# Side-chain swaps in a minibinder for an SMI1/KNR4 family protein

The target was an SMI1/KNR4 family protein from Micrococcaceae.

Target sequence: MDSVVATAIDVLNAVRMPLGPGLSTTELANVEHEFGIEFSPDHAQLLSLVTPMGPGWADWRGDPNGIHERLSWPLDGVLYDVEHNAFWPNIWGPRPNDMATALRVGRESMQSVPTLIPLYAHRYVLAAPASEESSVFSVYQTEVIYYGRNIAAYFAAEFLGQPDSKPPIQIDFWSDLAQGRWL

Starting binder: MSKVEEILEKVEEYKKNVEKEHAAIHQEIDAAQDEELQEVRDALKLSFIAAMSSIDKIIEILSQ

Backbone model:
């Protein structure tokens, strides 16, 4: 067991989080195929050992429609801000005058952005292969907060009130939003 | 229109106002490019996400 995953589980146990059985190798493969995602190594290992239960947790066994909704949440939120809050990062080039074209460019531009996989509430884990440590973000529209360099740091921040004091420098769309580099 | 529907409309309008006011403050902070405002910016984002999550829960209850 990776030390990050062991630490993450220790945090969940310390706060007595209800934990169900981990996903089998077959269940993990079926989830990845059904939803077109690839869990980062630490995220996959966590889910193979335990499935946290209760309100807010992604339910990989019982709620496929909820998973689809949560997977679309980051893209839907970005496009909402393109339409309603003038969101347009410089790297997308000049903003088209026409709203339909702006939304199409935004959707196309987001295709190359690292995938976020839902974890808890609005917290998301970077999918493979973006980072071995699987950074965790909170995402609501284009308001993005960097919550931890890995799942263990995030659980300590969320459930023990122990924020990660020095997040790693990371160059991707989500970390740039968290740092305000695209506004 | 029922009272539930009336309150739902008011909550949805309140949500839009929260979004608008937050965006204005956040843009002003980012435009300033002032290192002293970074902790404020981070706290504002956290506050926004918490508020929006609570409002979304209220909307869910009213829509049942």
């Amino acid at each position: 067991m990776d030390s990050v995953v062991a630490t993450a589980i220790d945090v969940l146990n310390a706060v007595r989080m209800p934990l169900g059985p981990g996903l089998s190798t077959t269940e993990l493969a079926n989830v990845e195929h059904e939803f077109g995602i690839e869990f980062s190594p630490d995220h996959a290992q966590l889910l193979s050992l335990v499935t946290p239960m209760g309100p807010g947790w992604a339910d990989w066994r019982g709620d496929p429609n909820g998973i689809h909704e949560r997977l679309s949440w980051p893209l839907d939120g970005v496009l909402y801000d393109v339409e309603h809050n003038a969101f347009w990062p410089n790297i997308w080039g000049p903003r088209p005058n026409d709203m339909a074209t702006a939304l199409r460019v935004g959707r196309e531009s987001m295709q190359s952005v690292p995938t976020l996989i839902p974890l808890y509430a609005h917290r998301y884990v970077l999918a493979a292969p973006a980072s071995e440590e699987s950074s965790v973000f909170s995402v609501y529209q284009t308001e993005v907060i960097y919550y931890g360099r890995n799942i263990a740091a995030y659980f300590a921040a969320e459930f023990l009130g122990q924020p990660d004091s020095k997040p790693p420098i990371q160059i991707d769309f989500w970390s740039d939003l968290a740092q305000g580099r695209w506004l | 229109m029922s009272k539930v529907e009336e309150i739902l409309e008011k909550v949805e309008e309140y949500k839009k106002n929260v979004e608008k006011e937050h965006a204005a403050i956040h843009q002003e902070i980012d435009a300033a490019q002032d290192e002293e405002l970074q902790e404020v910016r981070d706290a504002l984002k956290l506050s926004f996400i918490a508020a929006m999550s609570s409002i979304d829960k209220i909307i869910e209850i009213l829509s049942q």

All structures and effects on binding described here were computed, not measured.

## Candidate 1: K45Q and F48L

The binder's Lys45 hydrogen-bonded to the backbone of target Val144, Leu177 and Ala178, while its Phe48 rested against target Glu143. K45Q with F48L left a weaker predicted binder than the starting design, which remained the baseline. No reliable pose emerged, and the loss could not be assigned to either swap.

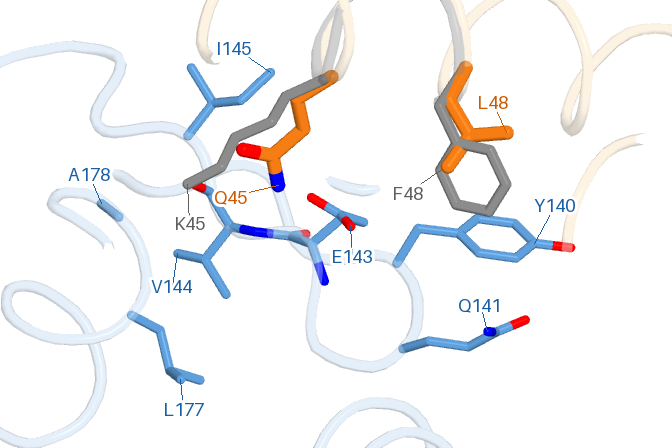
K45Q and F48L overlaid on the earlier pose, with old side chains gray, new ones orange, and target residues including Glu143 and Val144 blue. In every panel, a dashed line is a polar contact in that particular model; the text counts only contacts that most of the models share.

## Candidate 2: A23K and H26K

On the binder's first helix, Ala23 grazed target Asn85 and His26 hydrogen-bonded to target Glu143. Relative to the baseline, A23K and H26K strengthened the modelled association, and both were kept.

Lys23 hydrogen-bonded to the target's Asn85 and His84 backbone. Lys26 formed a salt bridge with target Glu143 and leaned on target Trp182. Long, positive side chains probably suited this polar, acidic patch.

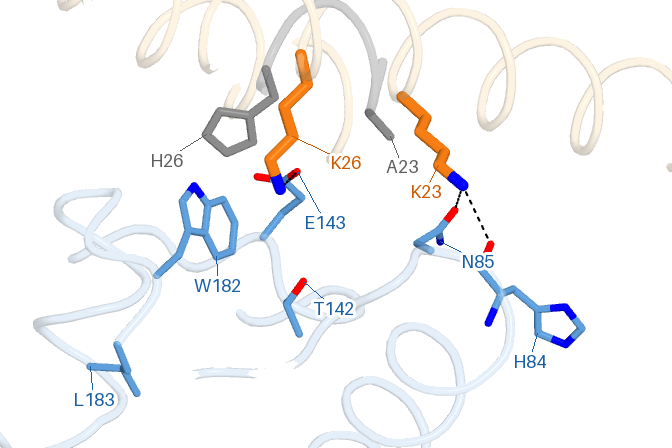
A23K and H26K with target His84, Asn85, Glu143 and Trp182.

## Candidate 3: E19R and K45R

Arginine replaced binder Lys45, with its bonds to the target backbone, and binder Glu19, which hydrogen-bonded to target Tyr80 near the like charge of target Asp81. With both swaps in place, predicted engagement was far worse than the baseline's. The candidate could not be placed with confidence, so no contacts explained the drop.

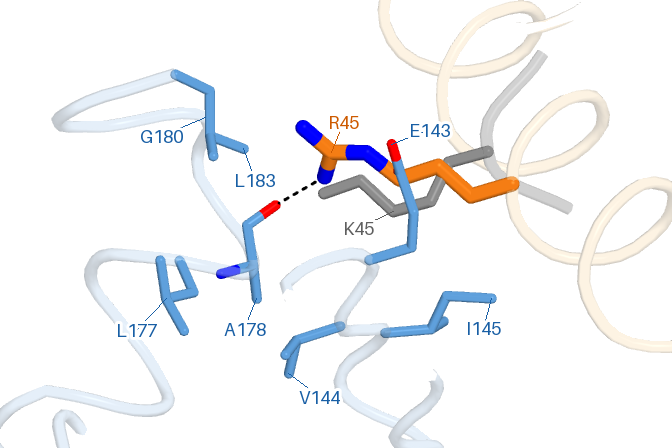
K45R with target Glu143, Val144, Leu177 and Ala178.

## Candidate 4: E19S and M52L

Binder Glu19 lay against target Tyr80, and binder Met52 against target Tyr140. After E19S and M52L, the computed complex stayed about as strong as before, and the baseline stood.

Ser19 only brushed target Asn85, but Leu52 still touched Tyr140 and added a backbone hydrogen bond with it. Binder Lys15 moved from Tyr140 to Tyr80. Gains and losses may have cancelled.

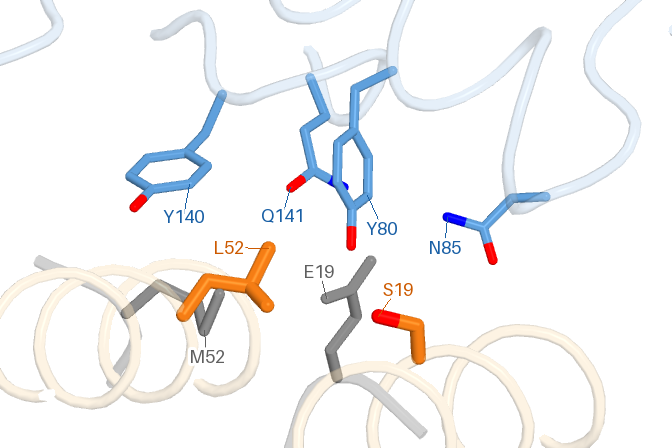
E19S and M52L with target Tyr80, Asn85 and Tyr140.

## Candidate 5: E19K, K45R and I49V

These swaps changed binder Glu19 and Lys45 again, along with Ile49, which contacted target Tyr140, Glu143 and Ile145. In silico, the trio made little difference to affinity and was not kept.

The binder shifted, with Lys19 skimming the target, Val49 losing Tyr140 and Arg45 forming a salt bridge with Glu143. New bonds elsewhere perhaps offset binder Lys26's lost salt bridge.

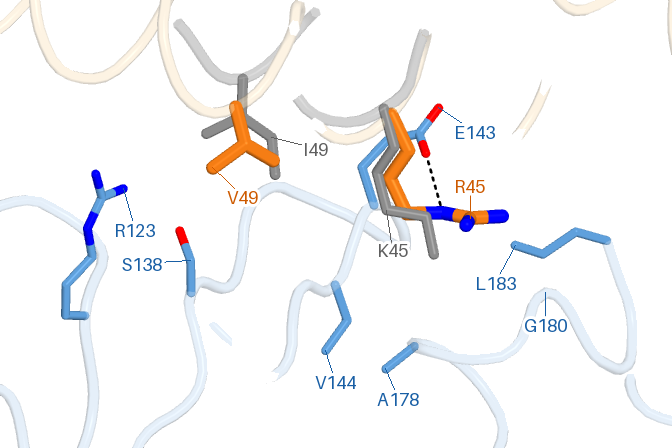
K45R and I49V with target Glu143, Val144 and Ala178.

## Candidate 6: E19L, K45F and S53Q

All three original binder residues made hydrogen bonds to the target: Glu19 to Tyr80, Lys45 to the backbone and Ser53 to His122. The predicted interaction suffered badly, and the swaps were dropped. No dependable pose was found. Leucine and phenylalanine side chains cannot make those bonds, which may have contributed.

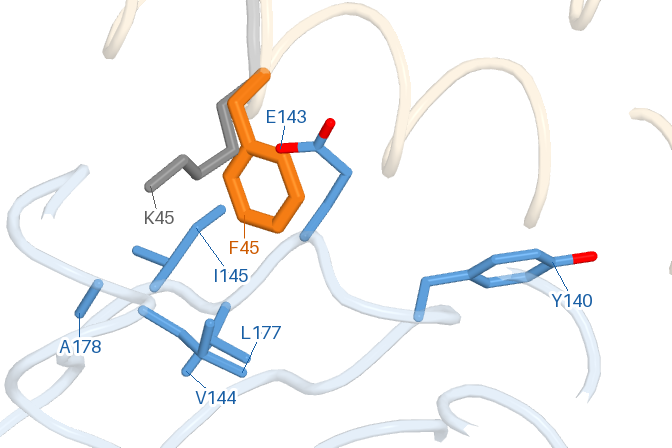
K45F overlaid on the earlier pose, with target Val144, Leu177 and Ala178.

## Candidate 7: E19D and D30I

Binder Glu19 still reached target Tyr80, while binder Asp30 hardly met target Trp182. E19D and D30I produced a far stronger predicted binder, which became the baseline.

The shorter Asp19 hydrogen-bonded to target Asn85 and Gln141, though it remained near target Asp81, now salt-bridged to binder Lys23. Ile30 settled against target Leu183. Better polar geometry, the new hydrophobic contact or both could have supplied the gain.

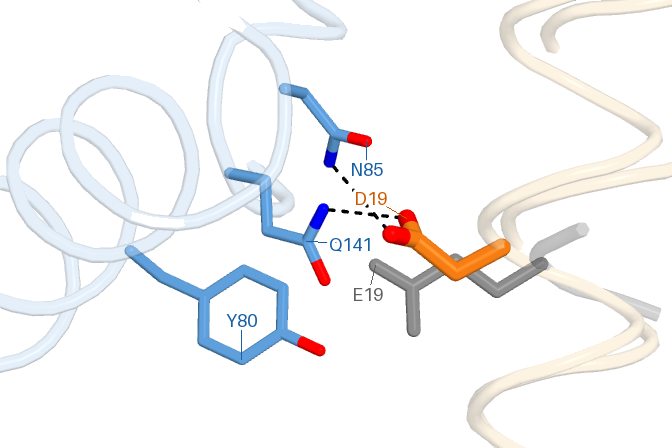
E19D with target Tyr80, Asn85 and Gln141.

## Candidate 8: R41Y, D42Q and I58A

On the binder's second helix, Arg41 hydrogen-bonded to the backbone of target Gly180, whereas Asp42 and Ile58 had no lasting target contact. Relative to the baseline, the three swaps strengthened the modelled association and were carried forward.

Tyr41 lay against target Glu143 and hydrogen-bonded to it, Gln42 bonded to the backbone of target Ala178, and Ala58 stayed unengaged. These additions apparently outweighed losses such as binder Ser53's bond to target His122.

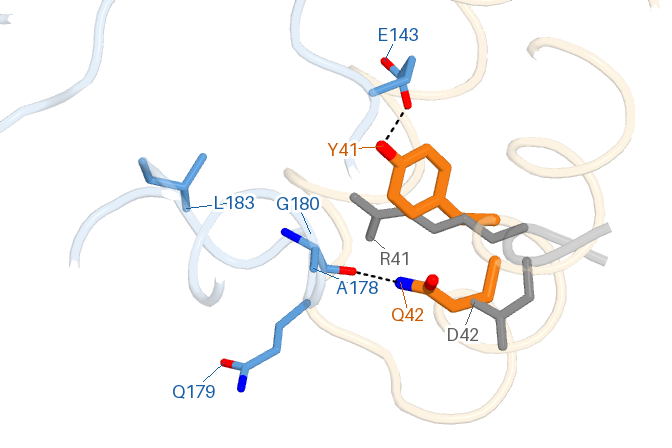
R41Y and D42Q with target Glu143, Ala178 and Gly180.

## Candidate 9: Q38E

Binder Gln38 hydrogen-bonded to the backbone of target Gly180. With Q38E in place, the target was predicted to be engaged less well, so glutamine stayed.

Glu38 held no stable contact. A glutamine side chain can donate a hydrogen bond to a backbone carbonyl and a charged glutamate cannot, which likely explained the difference.

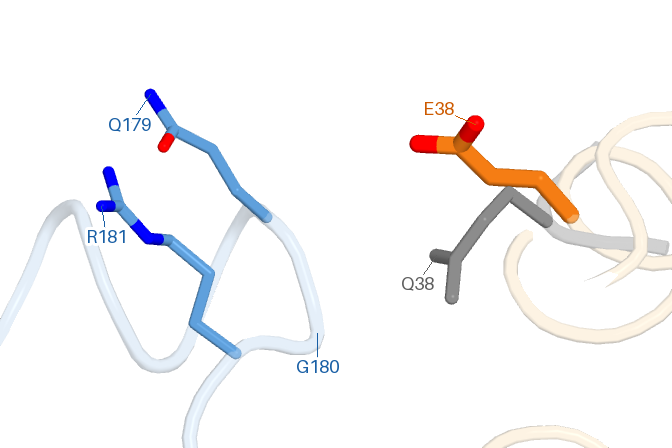
Q38E with target Gln179, Gly180 and Arg181.

## Candidate 10: F48L

This swap alone removed the ring that binder Phe48 laid against target Glu143. Owing to F48L, the computed complex weakened sharply, and Phe48 was retained. No trustworthy pose remained, suggesting that the broad ring gave support the smaller leucine could not.

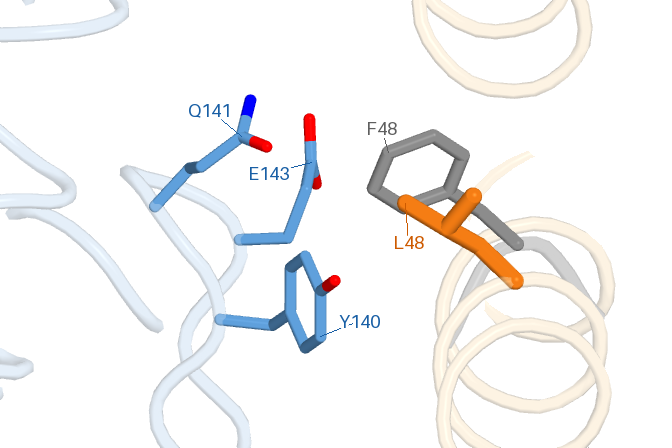
F48L with target Tyr140, Gln141 and Glu143.

## Candidate 11: K15L and M52L

Both binder residues met target Tyr140, Lys15 through a hydrogen bond and Met52 through packing. In silico, K15L with M52L lowered affinity greatly, and the pair was discarded.

Leu52 still touched Tyr140, but Leu15 disengaged, the pose moved and binder Asp19 lost its hydrogen bonds. Since M52L had been tolerated in candidate 4, K15L was the likelier cause, although the surrounding sequence differed.

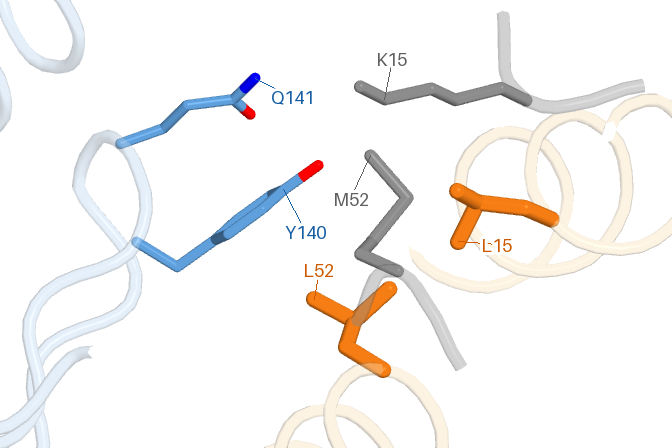
K15L and M52L with target Tyr140 and Gln141.

## Candidate 12: D19F, Q27T and Q33W

In the binder, Asp19 bonded to target Asn85 and Gln141, Gln27 grazed that same Asn85, and the loop residue Gln33 had no regular partner. The predicted interaction suffered severely, leaving the baseline unchanged. There was no credible pose to inspect. A bulky ring in Asp19's polar site was one possible cause.

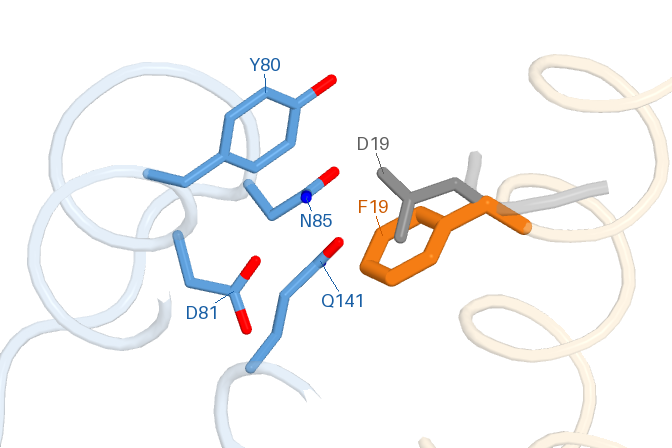
D19F with target Tyr80, Asp81, Asn85 and Gln141.

## Candidate 13: D19Y and F48L

These swaps replaced the binder's hydrogen-bonding Asp19 and its Phe48, the ring beside target Glu143. They left a far weaker predicted binder, with no well-defined pose, and were not kept. F48L had been very costly alone, so the result said little about tyrosine at position 19.

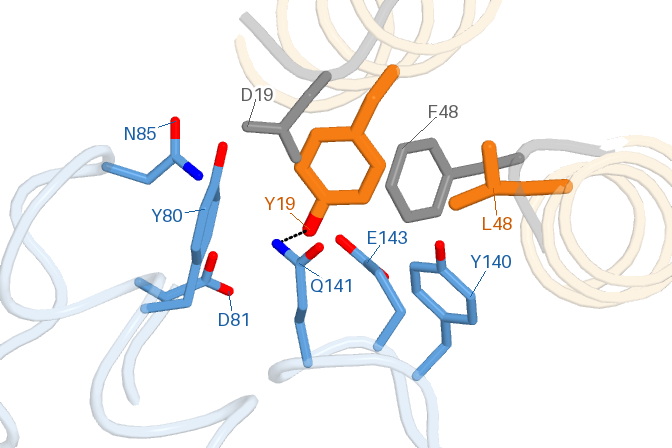
D19Y and F48L with target Asn85, Gln141 and Glu143.

## Candidate 14: Y41K and M52R

Positive side chains replaced binder Tyr41, which bonded to target Glu143, and binder Met52, which rested on target Tyr140. Relative to the baseline, the pair greatly weakened the modelled association and was set aside. The pose was unresolved, but the added charge may have been a poor substitute for close packing.

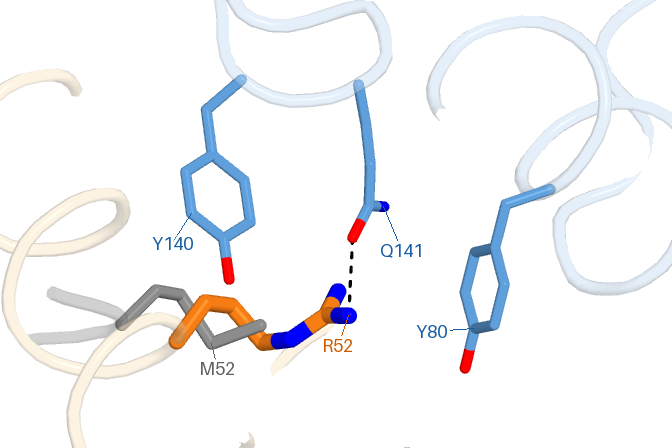
M52R with target Tyr80, Tyr140 and Gln141.

## Candidate 15: K26R and M52I

Binder Lys26 hydrogen-bonded to target Thr142 and salt-bridged target Glu143, while binder Met52 touched target Tyr140. With K26R and M52I in place, predicted engagement was far worse, and the baseline held.

Both new residues preserved those contacts, yet binder Asp19 lost its bonds to target Asn85 and Gln141. Even conservative changes in shape seemed able to disturb the wider polar network.

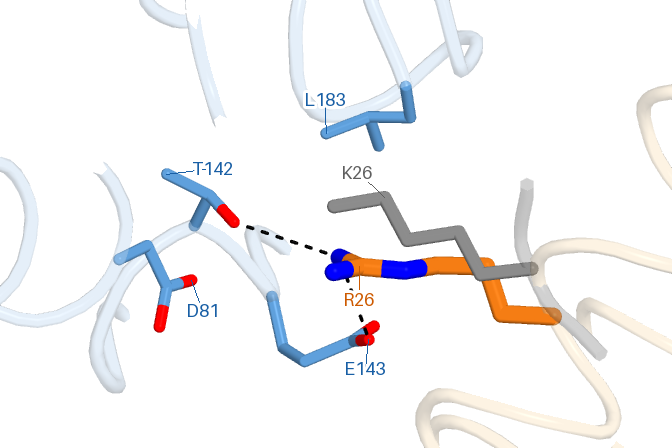
K26R with target Thr142, Glu143 and Leu183.

## Candidate 16: Q27N

This swap shortened binder Gln27, which made only glancing contact with target Asn85. Owing to Q27N, the computed complex strengthened, giving a new baseline. Asn27 hydrogen-bonded to the Asn85 backbone, probably because the shorter side chain held its amide at a more suitable distance.

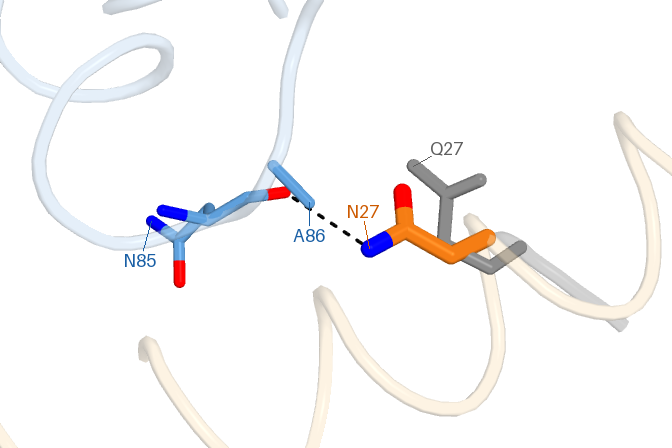
Q27N with target Asn85 and Ala86.

## Candidate 17: D19E and Y41R

Two binder residues reverted to their starting identities: Asp19, bonded to target Asn85 and Gln141, and Tyr41, in contact with target Glu143 and Gly180. In silico, the reversions lowered affinity steeply, and neither was kept.

Glu19 returned to target Tyr80 and Arg41 salt-bridged Glu143, but the binder shifted and its Lys23 lost the salt bridge to target Asp81. The new ion pair apparently could not make up for the disrupted network.

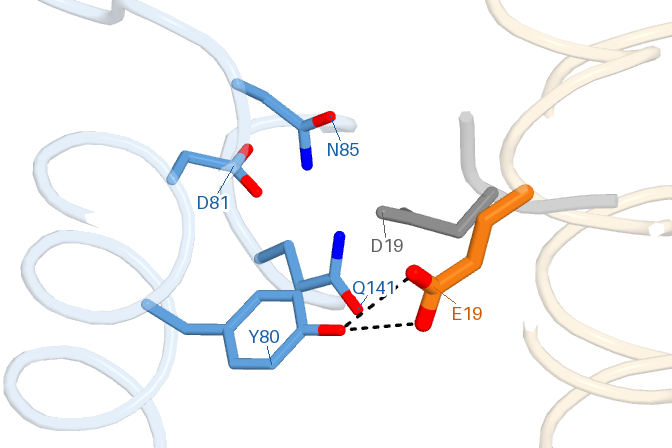
D19E with target Tyr80, Asp81, Asn85 and Gln141.

## Candidate 18: E35K

This swap reversed the charge of binder Glu35, which had no persistent target contact. The predicted interaction suffered heavily, so Glu35 stayed.

Lys35 found no steady partner either, and direct contacts did not explain the result. Elsewhere, binder Asp19 and His22 lost hydrogen bonds to target Gln141 and Glu143, respectively, hinting at an indirect effect.

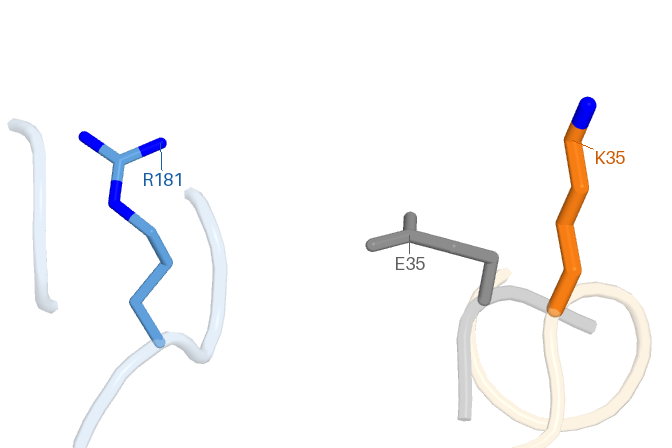
E35K with target Arg181.

## The final design

Candidate 16 was the best overall, with far better predicted binding than the start. It carried E19D, A23K, H26K, Q27N, D30I, R41Y, D42Q and I58A.

Final binder: MSKVEEILEKVEEYKKNVDKEHKAIKNEIIAAQDEELQEVYQALKLSFIAAMSSIDKAIEILSQ

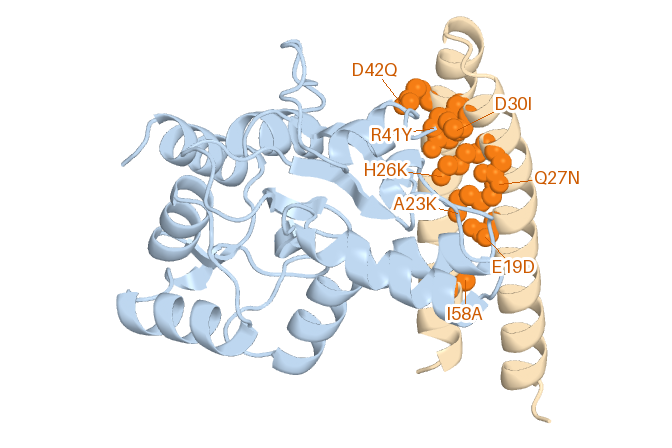
The final complex, with the target pale blue, the binder pale orange and side chains that differ from the start as orange spheres.

## What this target wanted from a binder

The predictions favored surrounding target Glu143 with complementary binder residues: a positive Lys26, hydrogen-bonding His22 and Tyr41, and an aromatic Phe48. For the target's Asp81, Asn85 and Gln141, they favored a binder with short polar side chains, Asp19 and Asn27, on either side of a positive Lys23.

Hydrogen-bond donors at binder Gln38, Gln42 and Lys45 suited the target backbone at Gly180, Ala178 and Val144. Hydrophobic side chains fitted at binder Ile30, against target Trp182 and Leu183, and at binder Leu46 and Ile49, against target Ile145. The binder's Lys15, Met52 and Asp56 held target Tyr140.

The clearest swaps to avoid were F48L, E35K and Q38E, each of which lowered predicted binding alone. Large hydrophobic residues at binder position 19, loss of Lys15 or Tyr41, and K26R with M52I also fared poorly, though that evidence came only from combined swaps.